Q: What chemical problem does this site on RuvC, the bacterial crossover junction endodeoxyribonuclease, pose for a nanobody?

A: It mixes greasy helical side chains with histidines, amides and exposed backbone. A binder has to cover the hydrophobic surface without stranding the polar groups around it. All structures and outcomes here, whether gains, losses or ties, are computational estimates rather than measurements.

Q: The target sequence is: MATTVRILGIDPGSRKTGYGIIESSGHRNVHVANGCLSLGDGELAPRLLKILRGLSEIIEEYAPEEVAIEETFVNRANAASALVLGQARGAAICAIAGSGVPMAEYAAAQVKVAIAGNGRAEKQQVQHMVKVLLNLQDKLSPDASDALAVALTHAHVRGTRVKTGIALSKAWG

The starting nanobody is: QVQLVETGGGLVQPGGSLRLSCTASGFISDFAFLTWYRQAPGKQRELVAVIQSNGYMMNYTDSVRGRFTISRDNTKNMVYLQMNSLKPEDTAVYYCNVFSSNSWGQGTQVTVSS

Backbone model:
């Protein structure tokens, strides 16, 4: 029997931050929890604090052994919104760092390849596969779905590294 | 283009076993998801099992877990569905496919009847 690891996936956002927890063992991934931190539409600083405190509470409650977070992509068309997203992501990273849990980052294309088999997969295809791979029947919010997809991507990557004997605890960077 | 052909269906008694085969022609990415679906008369097609081509991820619908086993033979470019402890409720046409493909084969009929 393969060792079970609990993984927290995070989809950071300034108005909503998604989270998903799975337990991964061999080829099987089991849903533990999912949800979304609703941050409101007020001033940015209180919203960032809600991310920090909310994720810290989730980490304390579910005690994940590894955390996965999606990388932020920036281009000229989204520079202003990407700055705010970067701040939200920074708050999430602070919560993870404060817990001491190892963190890994994944690009959107990596998530799509790992979950749907295609780096250009549509969002609905990714969401469908999240439900298939975790045997979820109920409605799943887009933010929670994205967070679970990030967690599943990490499960895939760690499974590969375990097969090759490469340790997954390598530090950030 | 990947083409998939299902074989191995038949008539079997309750409690019996069958092994379905899916032969692929063409390239299948290591990351692709290969699926078995089934469709009973008057019902919609439903997922039975899924396996990632590289073998890292797989899952089953709850009604078949513990009775069916999906597997892949990379050297023969084949996908299998081993069906044990068959029940009349498993009676359906079984199809294999690559996830998100719109192209369906003829399938293979499985009939579980005394």
């Amino acid at each position: 029997m393969a060792t079970t690891v609990r993984i927290l996936g995070i989809d950071p956002g300034s108005r909503k931050t998604g989270y998903g927890i799975i337990e991964s063992s061999g080829h099987r991934n089991v849903h533990v929890a999912n949800g979304c931190l609703s941050l409101g539409d007020g001033e940015l600083a209180p919203r960032l604090l809600k991310i920090l405190r909310g994720l810290s509470e989730i980490i304390e409650e579910y005690a994940p052994e590894e955390v996965a977070i999606e990388e932020t992509f920036v281009n000229r068309a989204n520079a202003a919104s990407a700055l705010v997203l970067g701040q939200a992501r920074g708050a999430a990273i602070c919560a993870i760092a404060g817990s001491g849990v190892p963190m890994a980052e994944y690009a959107a294309a990596q998530v799509k390849v790992a979950i749907a088999g295609n780096g250009r997969a549509e969002k609905q295809q990714v969401q469908h596969m999240v439900k298939v791979l975790l045997n979820l029947q109920d409605k799943l919010s887009p933010d929670a779905s994205d967070a679970l997809a990030v967690a599943l991507t990490h499960a895939h990557v760690r499974g590969t590294r375990v097969k090759t004997g490469i340790a997954l605890s390598k530090a950030w960077g | 283009q990947v083409q998939l052909v299902e074989t191995g269906g038949g008539l079997v008694q309750p409690g019996g076993s069958l092994r379905l085969s899916c032969t692929a022609s063409g390239f299948i990415s290591d990351f692709a998801f290969l699926t078995w679906y089934r469709q009973a008369p008057g019902k919609q097609r439903e997922l039975v099992a899924v396996i990632q081509s590289n073998g890292y991820m797989m899952n089953y619908t709850d009604s078949v877990r513990g009775r069916f086993t999906i597997s892949r033979d990379n050297t023969k470019n084949m996908v299998y569905l081993q069906m044990n402890s068959l029940k009349p409720e498993d009676t359906a046409v079984y199809y294999c496919n690559v996830f998100s493909s719109n192209s369906w084969g003829q399938g293979t009929q499985v009939t579980v009847s005394s």

Numbering each chain sequentially, rather than by an antibody scheme, how do they meet?

A: The nanobody's Phe33, Met57 and Phe99 cover a patch including target Ala116, Met129 and Leu133, while its CDR2 backbone hydrogen-bonds to target His27. This design is the first reference; a variant replaces it only by improving on it.

Q: Estimate what Phe31Tyr in CDR1 with Tyr56Gly in CDR2 does to binding.

A: It likely impairs it. Tyr31 keeps target Val113 and adds Gly117, but Gly56 gives up the ring's contact with target His156. The binder's Met57 also leaves target Leu152, and Met58 loses its backbone bond to His27. A loosened CDR2 may be the cost.

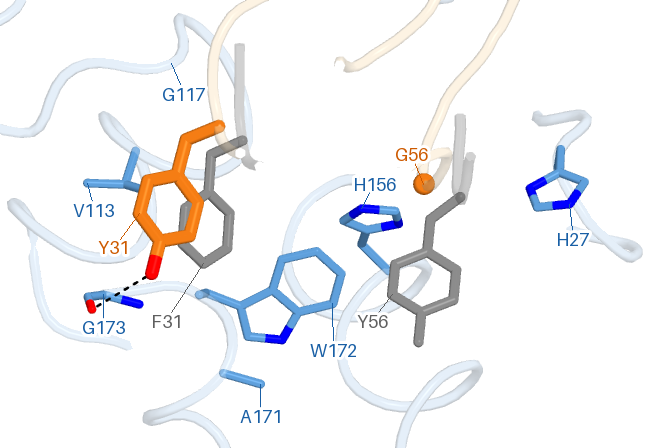
Tyr56Gly and Phe31Tyr near target His27, Val113, Gly117 and His156, with old side chains gray, new ones orange and target residues blue. In every panel, a dashed line is a polar contact in that particular model; a bond that most other predictions lack is treated as absent in the text.

Q: How does Gln52Arg with Tyr56Gly, both in CDR2, fare against the reference?

A: About equally, by prediction. Gln52 only grazes the target, whereas arginine hydrogen-bonds to the Val113 backbone and lies against Ala114 and His156. Gly56 loses both His156 and the bond to His27, so gains and losses may cancel.

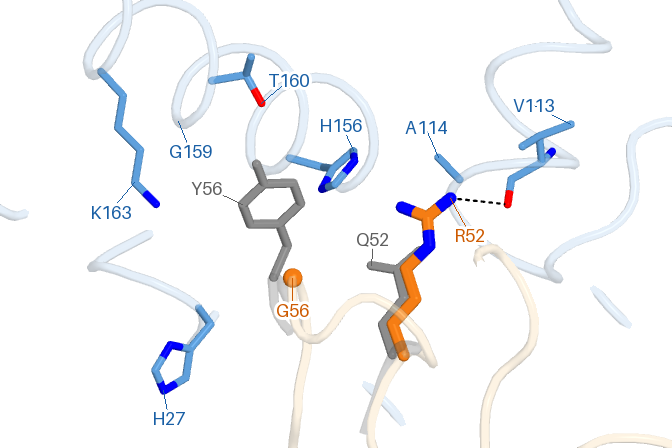
Tyr56Gly and Gln52Arg beside target His27, Val113, Ala114 and His156.

Q: Would you keep or drop Tyr56Gly with Phe99Pro in CDR3?

A: Keep it as the new reference; predicted binding improves. Gly56 retains the backbone bond to target His27. Pro99 surrenders the ring's packing on target Ala116, Gln125 and His128, but keeps Met129 and bonds to Gln125 through its backbone. With so much packing lost, contacts hardly explain the gain; proline may stiffen the loop helpfully.

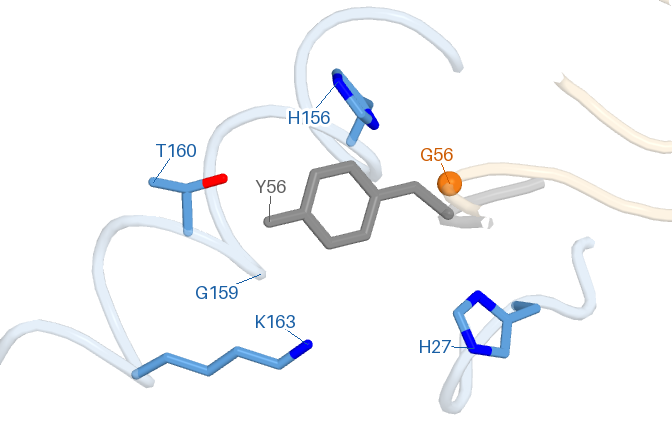
Tyr56Gly next to target His27 and His156.

Q: Does Phe33Trp in CDR1 with Gln52Arg outperform the reference?

A: No, it is predicted to do far worse. Trp33 keeps phenylalanine's partners and hydrogen-bonds to the target's Ile115 backbone, while Arg52 bonds to the backbone of Val113 and Ala114. The binder's Pro99 loses target Met129. The new bonds look favorable, so the cause is unclear; perhaps these large side chains crowd the same stretch of target.

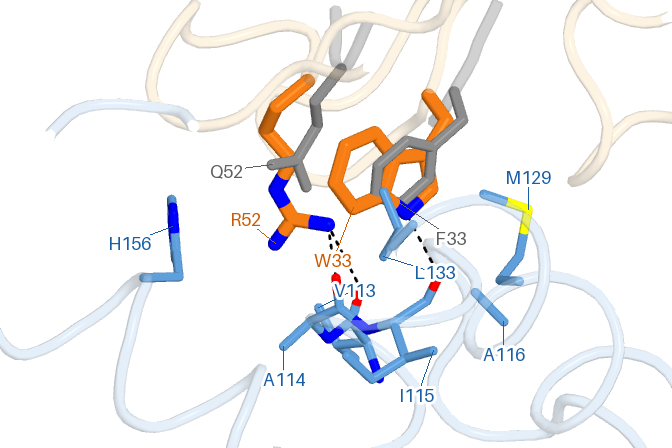
Phe33Trp and Gln52Arg along target Val113 to Ala116, with Met129 and Leu133.

Q: Estimate the effect of Ala32Leu and Phe33Trp in CDR1 plus Ser100Phe in CDR3.

A: Binding likely improves, and all three carry forward. Ala32 and Ser100 scarcely reach the target. Leu32 now covers target Ala116 and Gly117, and Phe100 covers Gln125, His128 and Met129, much as Phe99 once did. Trp33 bonds to the target's Ile115 backbone and still rests on Met129 and Leu133. Added hydrophobic coverage plausibly helps, though no single mutation can take the credit.

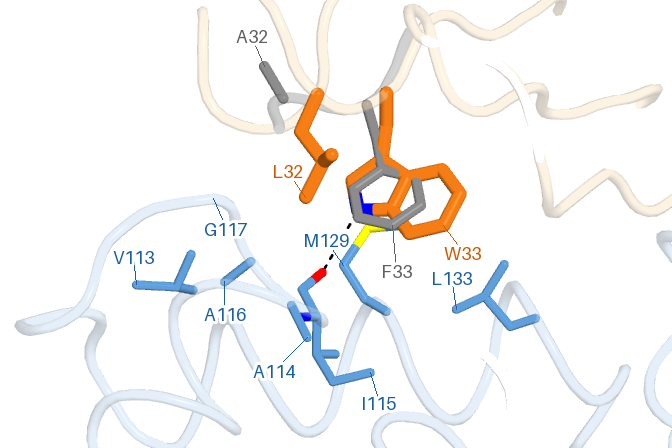
Phe33Trp and Ala32Leu with target Ile115, Ala116, Gly117, Met129 and Leu133.

Q: How do the CDR2 mutations Val50Leu and Asn59Gln fare together?

A: Far worse, in the prediction. Leu50 adds target Leu133 to valine's contact with Val132. Asn59 hydrogen-bonds to the backbone of target Val132 and Leu133 and to Asn135; Gln59 keeps only the Leu133 bond. The binder's Tyr60 loses its bond to Asn135 too. An extra methylene probably puts the amide out of register.

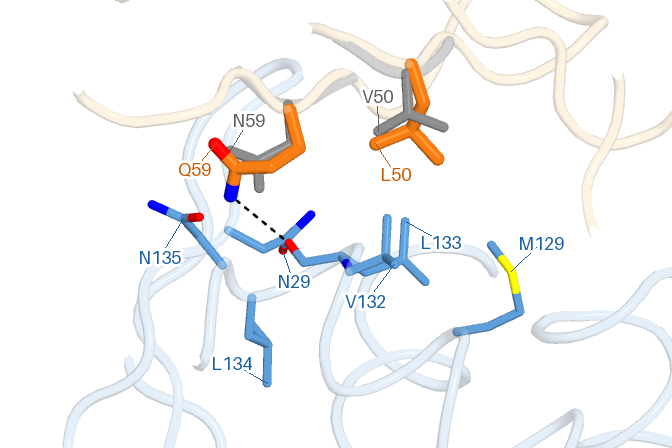
Asn59Gln and Val50Leu beside target Val132, Leu133 and Asn135.

Q: Keep or drop Val50Tyr with Gly56Thr?

A: Drop it; predicted binding suffers greatly. The variant has no reliable placement, so its contacts are unknown. Val50 sits against target Val132 in the reference, and a tyrosine ring may not fit there, though threonine could also disturb the loop by His27.

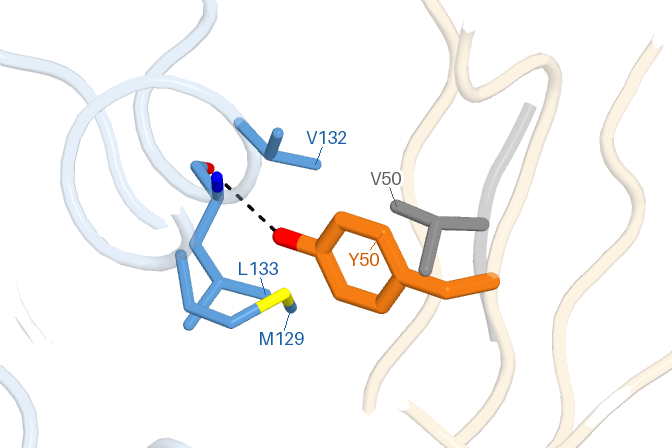
Val50Tyr near target Met129, Val132 and Leu133.

Q: Is it fair to say that Leu32Ile with Gly56Ser beats the reference?

A: No, it is expected to fall far short. Ile32 keeps target Gly117 but loses Ala116, and the binder's Met57 slips off Leu152. Ser56 preserves the His27 bond and adds one to target His156. Suspicion leans toward isoleucine, whose branch near the backbone changes its reach, but this is inference.

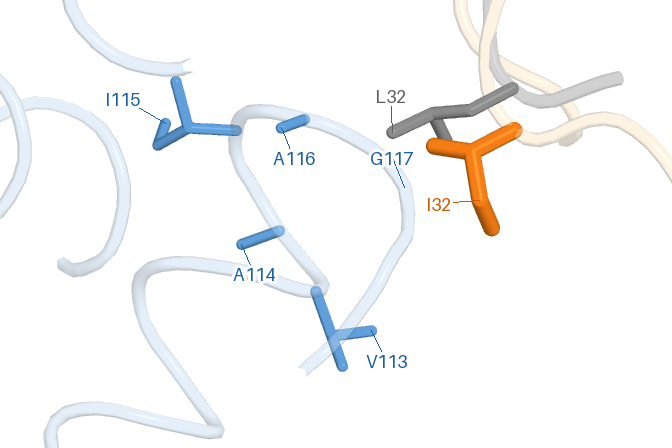
Leu32Ile beside target Ala116 and Gly117.

Q: What is your estimate for Trp33Asp, Gly56Arg and Phe100Arg together?

A: They likely impair binding severely, and no dependable complex emerges. In the reference, Trp33 and Phe100 both cover target Met129. Charged groups are costly to strip of water, so they probably suit that greasy surface poorly.

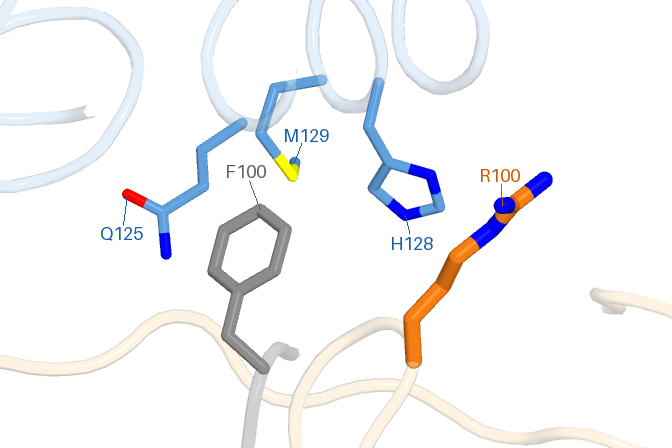
Phe100Arg, laid onto the earlier design's pose, with target Gln125, His128 and Met129.

Q: How does Met57Thr in CDR2 with Pro99Leu compare?

A: It is predicted to fare much worse. Met57 reaches target Leu133, Leu152, Ala155 and His156, while the shorter threonine merely brushes His27, Asn29 and Leu133. Leu99 still touches target Met129. Lost methionine packing is the visible change, though removing proline may also matter.

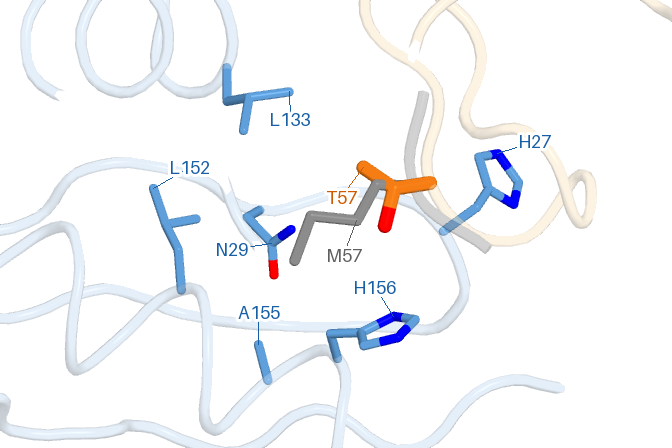
Met57Thr among target His27, Asn29, Leu133, Leu152, Ala155 and His156.

Q: Would you keep Met57Ala with Pro99Ala?

A: Drop it; modelled binding falls sharply, with no trustworthy pose. Alanine is presumably too short to fill methionine's place between target Leu133 and His156. Proline is again replaced as well, so their roles remain entangled.

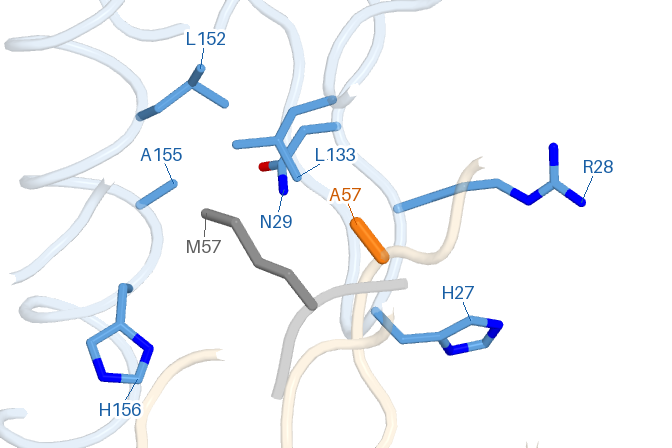
Met57Ala with target Leu133, Leu152, Ala155 and His156.

Q: Does the combination of Leu32Gly, Gln52His and Pro99Phe outperform the reference?

A: No, it is computed to be far worse and finds no convincing position. Glycine removes the side chain covering target Ala116 and Gly117. Phe99 is accommodated in the starting design, but might now compete with the binder's Phe100. The part played by His52 is unknown.

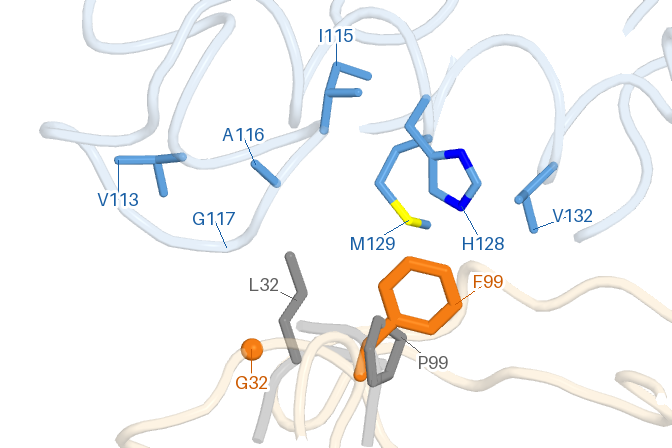
Leu32Gly and Pro99Phe near target Ala116, Gly117, His128 and Met129.

Q: Estimate how Gln52Val with Asn59Ser affects binding.

A: It likely weakens it greatly, and the docking is too uncertain to read. Gln52 has little contact to lose, but serine probably cannot span Asn59's bonds to target Val132, Leu133 and Asn135. Together with the glutamine variant, this suggests that length matters at 59.

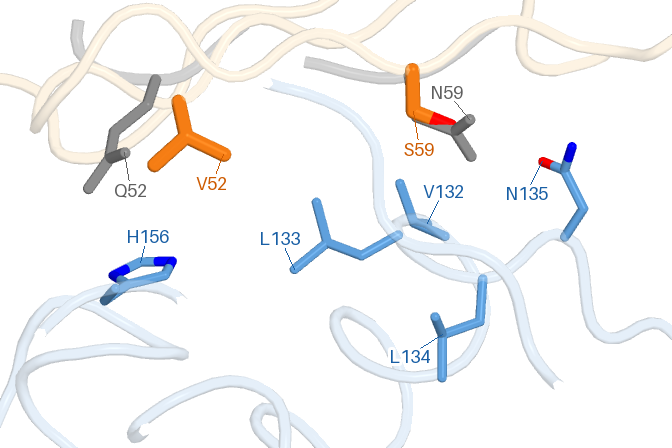
Asn59Ser and Gln52Val, laid onto the earlier design's pose, with target Val132, Leu133, Asn135 and His156.

Q: How does Gly56Pro with Phe100Tyr fare?

A: Worse, according to the prediction. Proline, which has no backbone NH, trades the bond to target His27 for contact with Gly26. Tyr100 keeps target Gln125 and His128 but loses Met129, and the binder's Met57 leaves Leu152. Either mutation could be responsible.

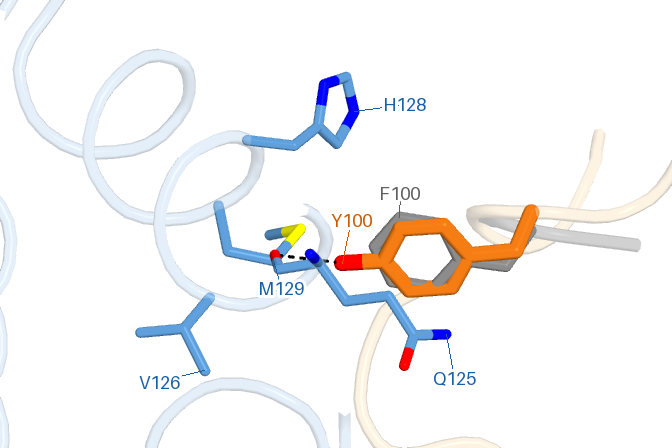
Phe100Tyr near target Gln125, His128 and Met129.

Q: Keep or drop Leu32Ile, Val50Tyr and Gly56Tyr together?

A: Drop them; expected binding is far poorer, with no credible arrangement on the target. Tyr56 bonds to target His27 in the starting design, so it can fit in some settings. Ile32 and Tyr50 each appear in an earlier large loss, making them likelier suspects.

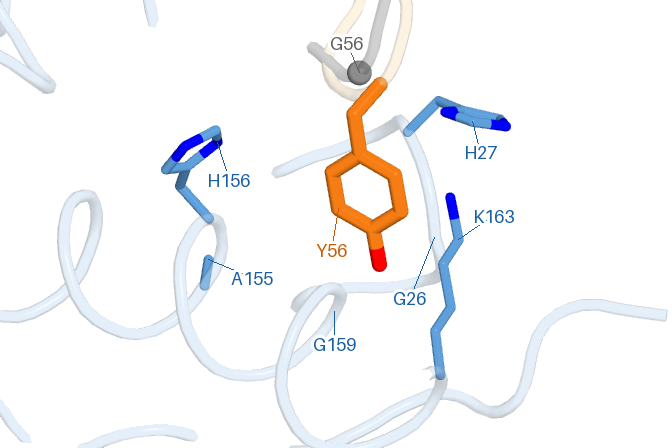
Gly56Tyr near target Gly26, His27 and His156.

Q: Does Gln52Arg with Ser53Lys, also in CDR2, beat the reference?

A: Yes, it is predicted to, and it becomes the reference. Where glutamine skims target His156, Arg52 lies against it and hydrogen-bonds to both it and the Ala114 backbone. Neither serine nor lysine at 53 makes lasting contact. Arginine is the visible contributor, but its earlier tie and loss, one also with Trp33, suggest that its value depends on its neighbors.

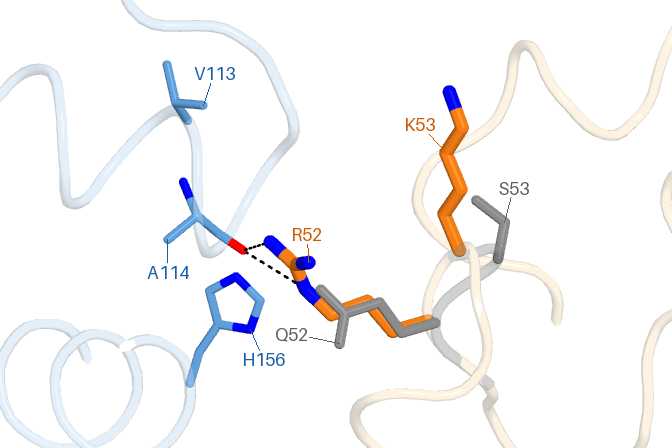
Gln52Arg and Ser53Lys with target Val113, Ala114 and His156.

Q: Estimate the effect of Gly55Leu with Gly56Ser in CDR2.

A: Binding likely stays about the same, so the reference stands. Both positions lose their backbone bonds to target His27, and Leu55 only brushes His27 and Lys163. In possible compensation, Ser56 bonds to target His156, the binder's Met57 gains Ala155, and its Asp62 bonds to Asn135. Serine at 56 is evidently tolerable here.

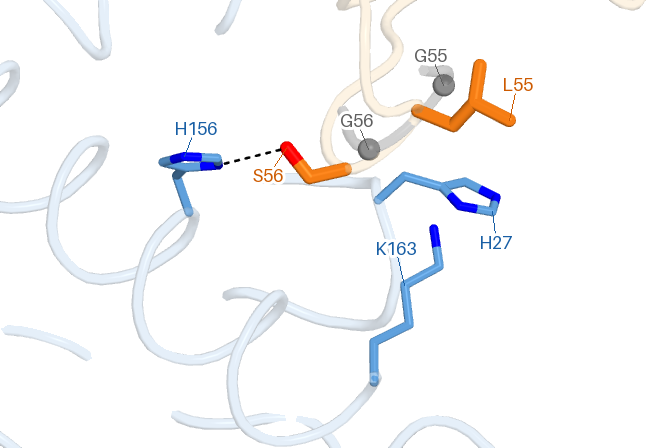
Gly56Ser and Gly55Leu near target His27, His156 and Lys163.

Q: Which design is best overall?

A: The one carrying Ala32Leu, Phe33Trp, Gln52Arg, Ser53Lys, Tyr56Gly, Phe99Pro and Ser100Phe. It is predicted to bind far better than the start, with a confidently modelled interface.

Its sequence is: QVQLVETGGGLVQPGGSLRLSCTASGFISDFLWLTWYRQAPGKQRELVAVIRKNGGMMNYTDSVRGRFTISRDNTKNMVYLQMNSLKPEDTAVYYCNVPFSNSWGQGTQVTVSS

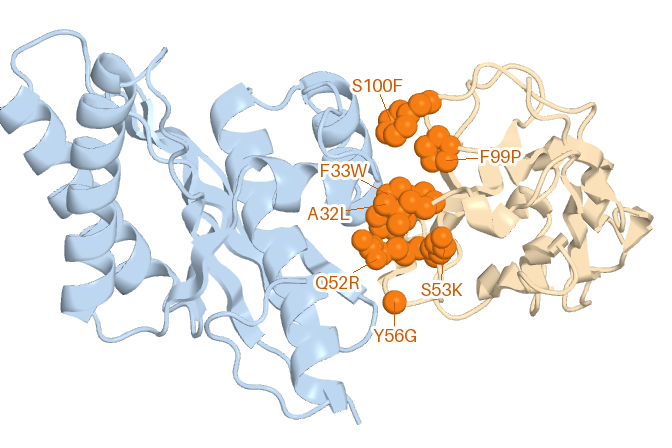
The final complex, with the target pale blue, the binder pale orange and side chains that differ from the start as orange spheres.

Q: What does this target want from a binder?

A: The predictions favor a hydrophobic center: Leu32 over target Ala116 and Gly117, Trp33 and Phe100 on Met129 with Pro99 alongside, a compact Val50 against Val132, and a long Met57 reaching Leu133 and His156.

Around it, they favor well-placed hydrogen bonds: Trp33 to the target's Ile115 backbone, Asn59 to Val132, Leu133 and Asn135, and, in this setting, Arg52 to Ala114 and His156. The CDR2 backbone pairs with target His27, although binder positions 55 and 56 allow some variation.

They disfavor charge at binder positions 33 and 100, extra bulk at 50, shortening 57, resizing 59, and replacing Leu32 or Pro99. Because every variant combines mutations, each of these preferences is an inference.